Scientist: The target is a DUF4288 domain-containing protein from Bacillaceae.

Target sequence: MENIYSVKLLFEHISSPESMPNKTFEETINIVRAAKIEDVDGLVKEHFKDVTYTNAFGEITTIKLVMILDIFELVDSLEKSLEFVEVYSHHIILDDEVFIEKGY

Starting antibody Fv: VH: QVQLQESGGGLVNLGGSMTLSCVASGFTFNYHAMSWVRQTPEKTLELVAAINGTGSRTYYPDTLKGRVTISRDNAKKTLYLQMSSLNFEDTALYYCARSGGPYLIPDYWGQGTTVTVSS VL: DIELTQSPPSLPVSLGDQVSISCRSSQSLLASKGLTLLHWYLQKPGQSPKLVIYKLSNRASGVPDRFSGSGSGTDFTLKISRVAAEDLGLYFCSQAIPRSWTFGSGTKLEIK

This is the structural model for those sequences.
Amino acid sequence: MENIYSVKLLFEHISSPESMPNKTFEETINIVRAAKIEDVDGLVKEHFKDVTYTNAFGEITTIKLVMILDIFELVDSLEKSLEFVEVYSHHIILDDEVFIEKGY
Amino acid sequence: QVQLQESGGGLVNLGGSMTLSCVASGFTFNYHAMSWVRQTPEKTLELVAAINGTGSRTYYPDTLKGRVTISRDNAKKTLYLQMSSLNFEDTALYYCARSGGPYLIPDYWGQGTTVTVSS
Amino acid sequence: DIELTQSPPSLPVSLGDQVSISCRSSQSLLASKGLTLLHWYLQKPGQSPKLVIYKLSNRASGVPDRFSGSGSGTDFTLKISRVAAEDLGLYFCSQAIPRSWTFGSGTKLEIK
């Protein structure tokens, strides 16, 4: 019997220092099937090995999984409906000075 | 909010030169690769030039190398395109575009500036 | 350069139809297991292109779930399950990694 987990993952994109003076991160949410929550860490780390590619500028870029930010067990069945299924829940309390910039 | 404003288009003579500008606001300009993409009258999209956030690396398609230069002024948050030896095939709507992350995916495009090459 | 060929070049539809747009690349776009760097744009009449799908199958912010992307290393499909009026326009596939930065030939989605 397997459960369904939503995992929030943090990846770092590492390029040559001359190309990127700031650190760049990618945040993803993934669905993982596992027998128990204790298995999720190992499954995620085995699946997301380091990836290296050369971009259009000729820069060598490595994507590393650096952190599992959160794991959430889905209590709703995905087999019946995908409409409005809660796959992640987290409370955020923002200060007035928080600035968020997003991109793809 | 992200804004990209292109300028410098217009009518140019065959064999001439042009300089286009794009002023950016609403994001940290030097964190983002920038590009020029043109749309021909036939509606074909072509990447003209791209430059990384620091300006240390550029990309040009082989067909345009030697007559195209992309540059950026990060202090003025401005992107530039210089083209020379213009021919009729350079007639197009020229878009300034921002890539949102390291995958080099243009996630915001300006409204474009039109260049028309005539004899 | 990597060539992206779309078909059909024009696709007349009725509102509510399910449609598929094809993009074929001259080389594999698979960067690693689970990472295919193919993207889709919609250009509505009189507007600049807008990102619809990135990295094969991920919808950009604000894109309805009737849009889906799929494919393999060289053959890709954008599907729209129930075409709405706001979906009409010119569709492009695109790639920028590893060595070239190219756009597909385009597919115009229009009313019959």

Colleague: All structures and effects on binding here are a model's predictions, not measurements.

Scientist: Numbering sequentially along the heavy (H:) and light (L:) chains, would A to E at position H:50 with T to W at H:54 compromise the hold on the target?

Colleague: Yes, severely, the predictions say. In CDR-H2, H:A50 lies against target F57, while H:T54 skims target E18, S19 and P21. The candidate has no reliable pose, so its contacts cannot explain the loss. A charge beside the phenyl ring or a bulky tryptophan beside that loop could each be responsible.

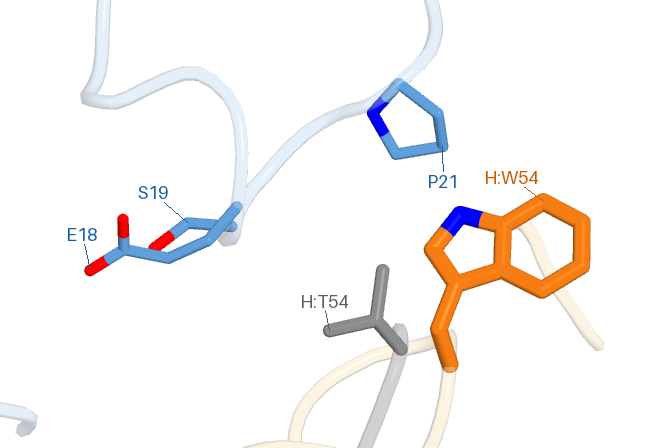
T to W at H:54, overlaid on the earlier pose near target E18, S19 and P21, with the old side chain gray, the new orange and target residues blue. Dashes in these pictures mark polar contacts in a single prediction; the description keeps to bonds found in a majority of the models.

Scientist: Does Y to P at H:31 with R to G at L:99 enhance affinity over the incumbent?

Colleague: Yes, predicted affinity rises, and this becomes the incumbent. In CDR-H1, the tyrosine rests on target N22, whereas proline meets the hydrophobic I93. L:R99 in CDR-L3 has no lasting contact, and glycine only grazes target A56. H:P102 also gains target H91. Proline may steady its loop and glycine may relieve crowding, but their shares are unknown.

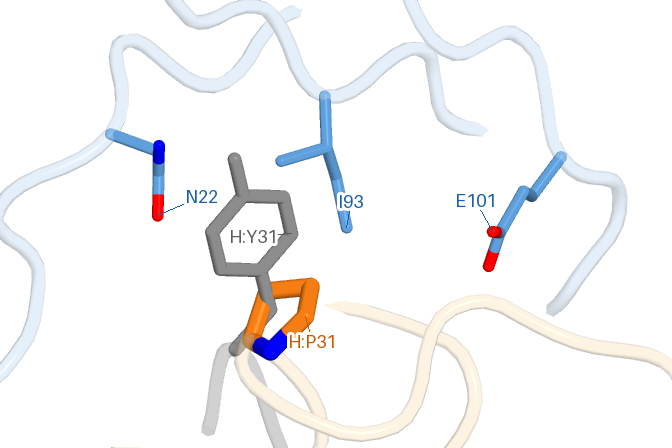
Y to P at H:31, with target N22, I93 and E101.

Scientist: R to Y at H:57 with Y to E at L:54: keep or toss?

Colleague: Toss; predicted binding worsens sharply. H:R57 in CDR-H2 lies along target F57 and forms a salt bridge with E59, and framework residue L:Y54 leans on target Y104. The mutations remove a positive charge and replace an aromatic partner with an acid. No dependable pose remains to show which matters.

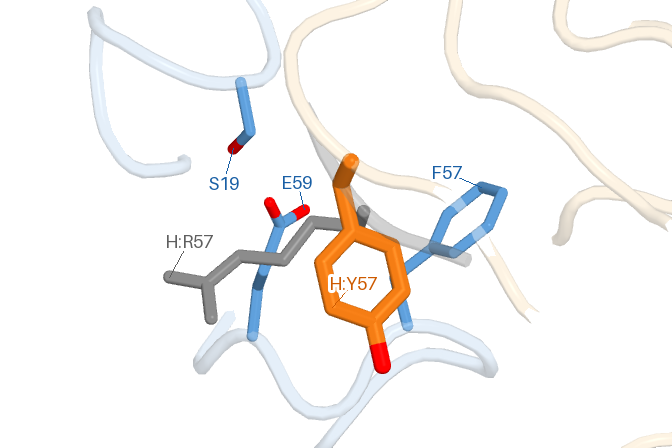
R to Y at H:57, with target S19, F57 and E59.

Scientist: Would P to T at H:102 with W to M at L:101 change how the antibody binds?

Colleague: Yes, it is expected to bind far more weakly, with no settled pose. H:P102 in CDR-H3 nestles against target H13, T24 and H91. L:W101 in CDR-L3 covers target A56 and F57 and hydrogen-bonds to the A56 backbone. Threonine may loosen the loop, and methionine lacks tryptophan's flat ring and hydrogen-bond donor.

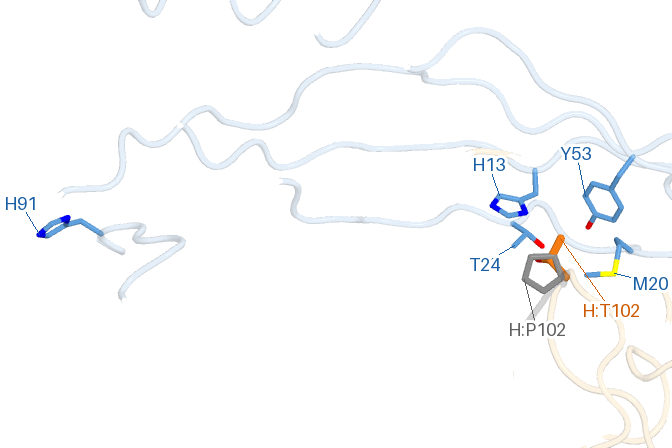
P to T at H:102, with target H13, M20, T24, Y53 and H91.

Scientist: What would you expect from R to F at H:57 with A to D at L:96?

Colleague: Probably much weaker binding. Phenylalanine cannot reproduce arginine's salt bridge to target E59. L:A96 in CDR-L3 sits at the edge of contact with target A56, where an aspartate might be stranded without a partner. Both ideas are inferences, since the candidate has no trustworthy pose.

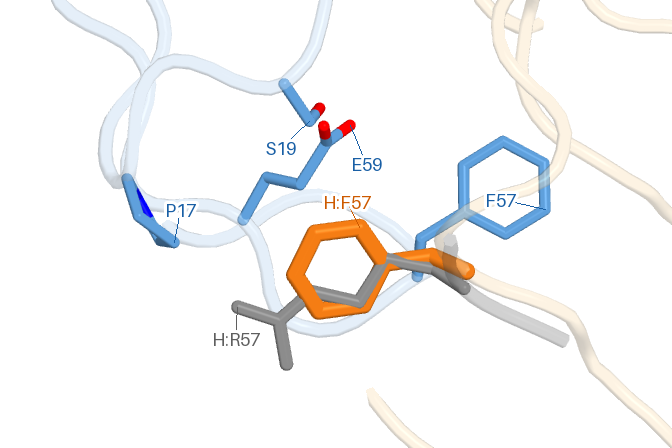
R to F at H:57, with target P17, S19, F57 and E59.

Scientist: How would you describe the impact of T to H at H:28 with T to I at H:58?

Colleague: Negligible, most likely, so the incumbent stays. H:T28 in CDR-H1 hydrogen-bonds to target E101, while histidine holds no lasting contact. Either residue at H:58 only brushes target F57. Meanwhile H:T54 and H:S56 shift their hydrogen bonds from the target's E18 backbone to S19. The H:28 bonds appear dispensable, or this shift compensates.

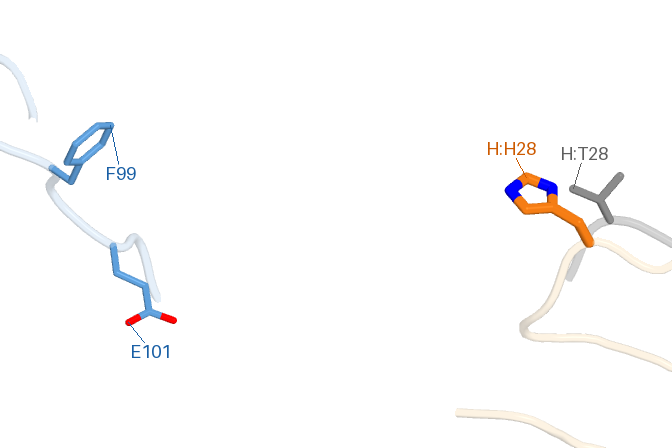
T to H at H:28, with target F99 and E101.

Scientist: Would R to K at H:57, A to I at L:31 and P to H at L:98 compromise the hold?

Colleague: Unlikely; the predicted hold tightens greatly, making this the incumbent. H:K57 still lies against target F57 and E59, though without the salt bridge. L:I31 in CDR-L1 offers target Y53 more hydrophobic surface than alanine does. L:P98 rests on target T54, N55 and G58, whereas L:H98 makes a backbone-to-backbone hydrogen bond with T54, plausibly because it has the amide hydrogen that proline lacks.

L:A96 also pairs with the target's A56 backbone, and L:S32 and L:K33 reach target V51 and H47. The light chain seems better seated, though the credit belongs to the trio.

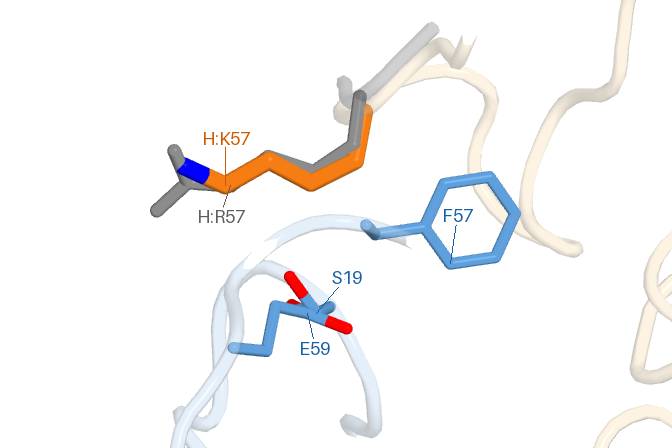
R to K at H:57, with target S19, F57 and E59.

Scientist: Does P to L at H:31 with A to Y at H:50 enhance affinity?

Colleague: No, predicted affinity is diminished. Leucine trades proline's contact with target I93 for E101. H:Y50 touches target F57 as alanine does, but H:A33, H:N52 and H:K57 all lose that ring. The larger residue may push its neighbours away, and a new salt bridge from H:K57 to target E59 does not make up the loss.

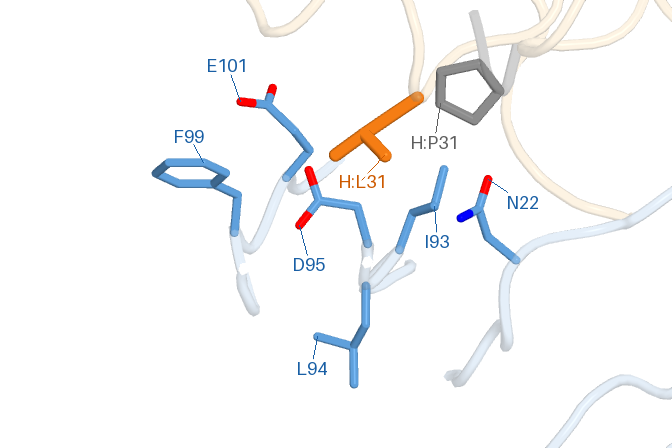
P to L at H:31, with target N22, I93, F99 and E101.

Scientist: G to Y at H:100 with Y to R at H:103: keep or toss?

Colleague: Toss; modelled binding falls steeply. In CDR-H3, H:Y103 fits against target H13, E26, I63 and H91 and hydrogen-bonds to E26. Arginine makes a salt bridge to E26 but gives up that packing. H:G100 skims target H91, G103 and Y104, while tyrosine finds no stable partner. H:D107 also loses its bond to the target's Y104 backbone. Charge pairing seems a poor substitute for the ring, although added bulk at H:100 may contribute.

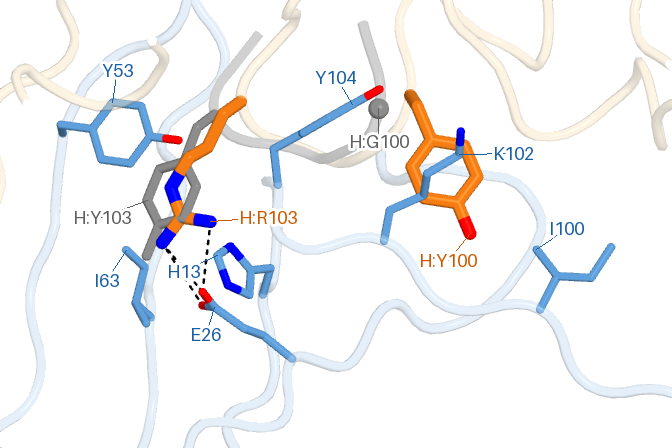
Y to R at H:103 and G to Y at H:100, with target H13, E26, I63 and Y104.

Scientist: Would K to T at H:57, G to E at H:101 and I to H at H:105 change binding?

Colleague: Yes, it is predicted to weaken. H:T57 keeps target F57 and hydrogen-bonds to E59, so lysine's partners are retained. In CDR-H3, H:G101 grazes target H91 and Y104, while glutamate just reaches T24. H:H105 loses isoleucine's contact with target Y104, and H:P102 comes off target T24. That suggests a disturbed CDR-H3, without isolating a cause.

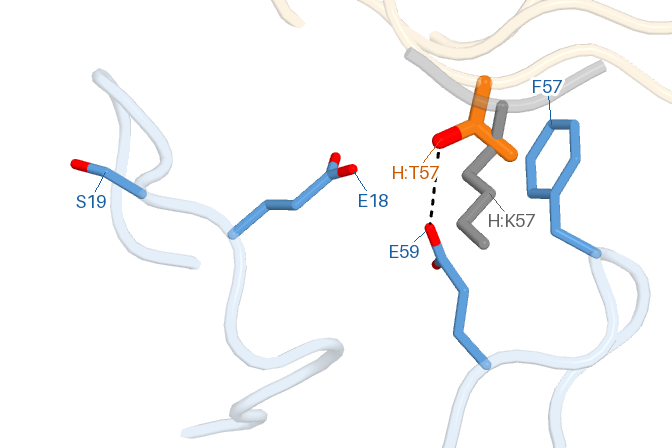
K to T at H:57, with target E18, S19, F57 and E59.

Scientist: What would you expect from N to T at H:52 with G to P at H:53?

Colleague: Probably stronger binding, and this is the new incumbent. H:T52 keeps asparagine's contact with target F57 and adds S19. H:G53 has no lasting partner, whereas proline lies against target M20. H:T54 gains packing with target E18, H:P31 reaches N22 and H:T28 bonds to the I100 backbone, although H:I105 leaves Y104. These compact, conformationally restricted residues may shape CDR-H2 to fit the target's loop.

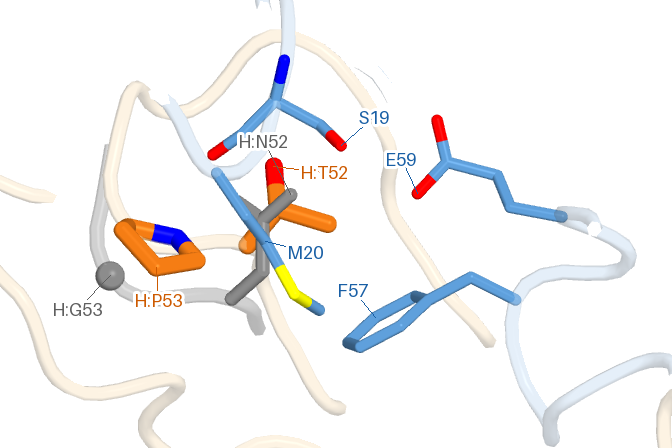
N to T at H:52 and G to P at H:53, with target S19, M20, F57 and E59.

Scientist: How would you describe the impact of S to H at H:56 with K to W at H:57?

Colleague: Strongly negative, most likely. Histidine loses serine's hydrogen bond to the target's E18 backbone. Tryptophan keeps lysine's partners, target F57 and E59, and adds P17 and E18, yet H:P31 comes away from target N22 and I93. Extra bulk here may lever the heavy chain out of place.

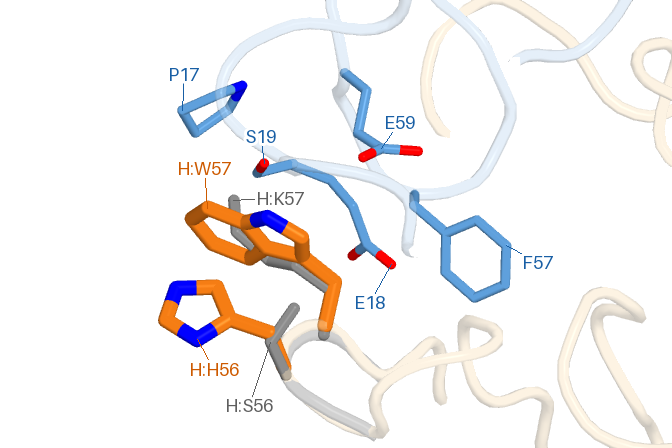
K to W at H:57 and S to H at H:56, with target P17, E18, S19, F57 and E59.

Scientist: Would K to N at L:33 with K to L at L:55 compromise the hold?

Colleague: Yes, likely weakening it. L:K55 in CDR-L2 forms salt bridges with target E26 and E86 and hydrogen-bonds to S89; leucine does none of this. L:K33 rests on target H47, which the shorter asparagine hardly reaches. H:R98 also loses its salt bridge to target E101. Removing a positive charge from between acidic residues is the likeliest cost, though it is not tested alone.

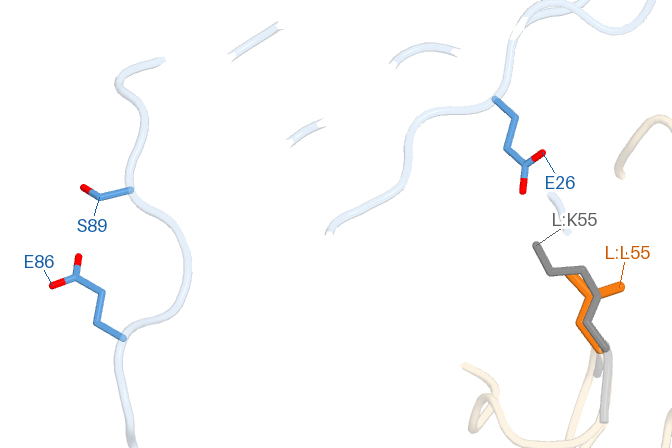
K to L at L:55, with target E26, E86 and S89.

Scientist: Does I to V at H:51, with S to A at H:56 and R to L at L:59, enhance affinity?

Colleague: No, predicted affinity is comparable, and the incumbent stays. Either residue at H:51 only brushes target F57. H:A56 exchanges serine's bond to the target's E18 backbone for contact with S19. L:59 has no lasting contact either way.

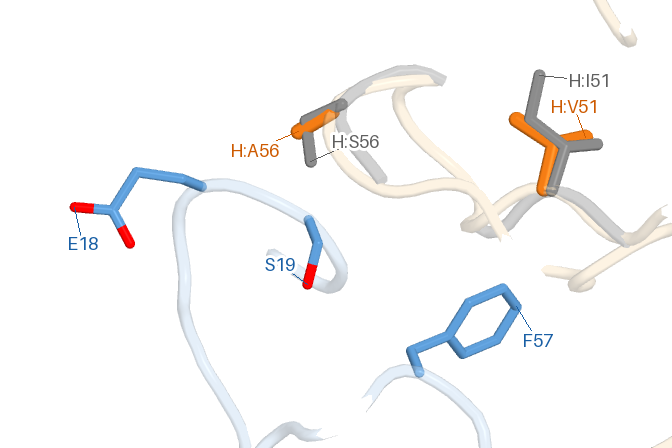
S to A at H:56 and I to V at H:51, with target E18, S19 and F57.

Scientist: Just I to V at H:51 with S to A at H:56: keep or toss?

Colleague: Either; predicted binding is unaffected, so neither is adopted. Valine remains marginal to target F57, and alanine now rests on E18. Serine's hydrogen bond looks expendable when its replacement is small, and the L:59 mutation apparently adds nothing.

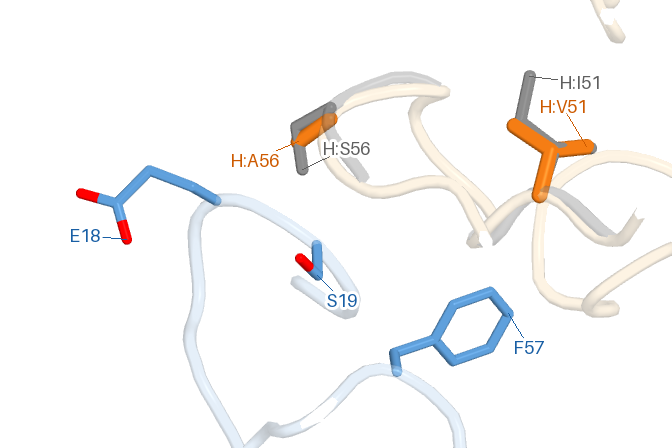
S to A at H:56 and I to V at H:51, with target E18, S19 and F57.

Scientist: Would P to Y at H:31 with N to I at L:58 change binding?

Colleague: Essentially not, by prediction, and the incumbent stands. The restored tyrosine keeps target N22 and exchanges I93 for M20 and E101. L:I58 loses asparagine's hydrogen bond to target E86. The effects may cancel or both be small, but proline is evidently not essential here.

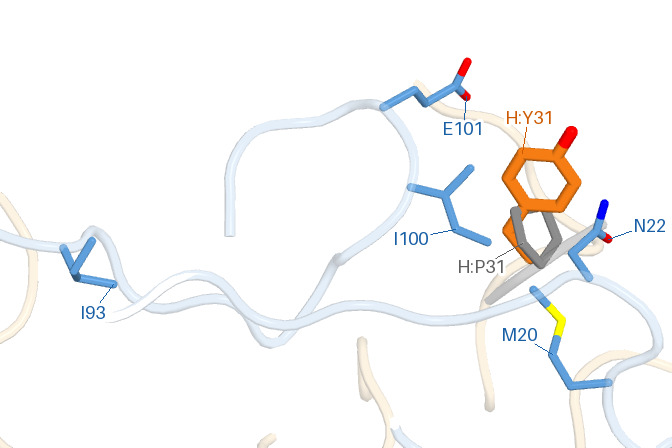
P to Y at H:31, with target M20, N22, I93 and E101.

Scientist: What would you expect from I to V at H:51, S to A at H:56 and T to I at L:36?

Colleague: Probably no change. Valine again skims target F57, and alanine trades the E18 bond for contact with S19. Neither residue at L:36 in CDR-L1 engages the target. H:P31 loses target I93 and H:P102 loses H91 without an evident cost. The incumbent stays.

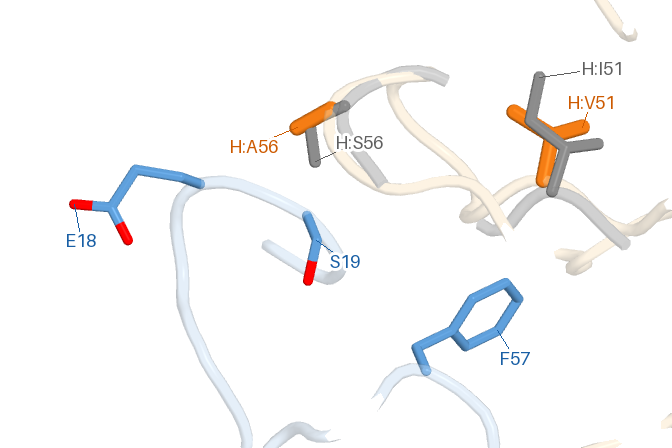
S to A at H:56 and I to V at H:51, with target E18, S19 and F57.

Scientist: Which design is best overall?

Colleague: The one carrying H:P31, H:T52, H:P53, H:K57, L:I31, L:H98 and L:G99. It has a confidently modelled interface and is predicted to bind far better than the start.

Final sequence: VH: QVQLQESGGGLVNLGGSMTLSCVASGFTFNPHAMSWVRQTPEKTLELVAAITPTGSKTYYPDTLKGRVTISRDNAKKTLYLQMSSLNFEDTALYYCARSGGPYLIPDYWGQGTTVTVSS VL: DIELTQSPPSLPVSLGDQVSISCRSSQSLLISKGLTLLHWYLQKPGQSPKLVIYKLSNRASGVPDRFSGSGSGTDFTLKISRVAAEDLGLYFCSQAIHGSWTFGSGTKLEIK

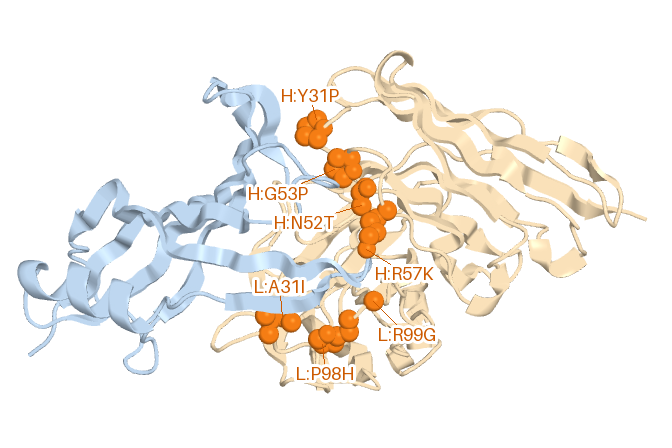
The final complex, with the target pale blue, the binder pale orange and side chains differing from the start as orange spheres.

Scientist: What does this target want from a binder?

Colleague: The predictions favor surrounding target F57 with small residues at H:33, H:50 and H:52, alongside H:K57, H:L104 and L:W101. They favor compact CDR-H2 residues against target E18 to P21, hydrophobic L:I31 on Y53, and a CDR-L3 backbone free to hydrogen-bond with T54 to A56.

In CDR-H3, they favor glycines at H:100 and H:101, followed by proline and tyrosine against target H13 and H91. Positive L:K55 and H:R98 suit the target's acidic E26, E86 and E101, while L:Y54 and H:D107 hold Y104.

They disfavor candidates with aromatics at H:57, larger residues at H:50, H:54 or H:56, or new acids at L:54 or L:96. The mutations tried at H:28, H:51, H:58, L:36 and L:59 seem tolerated. Since mutations come in groups, these preferences are inferences about combinations more than about single residues.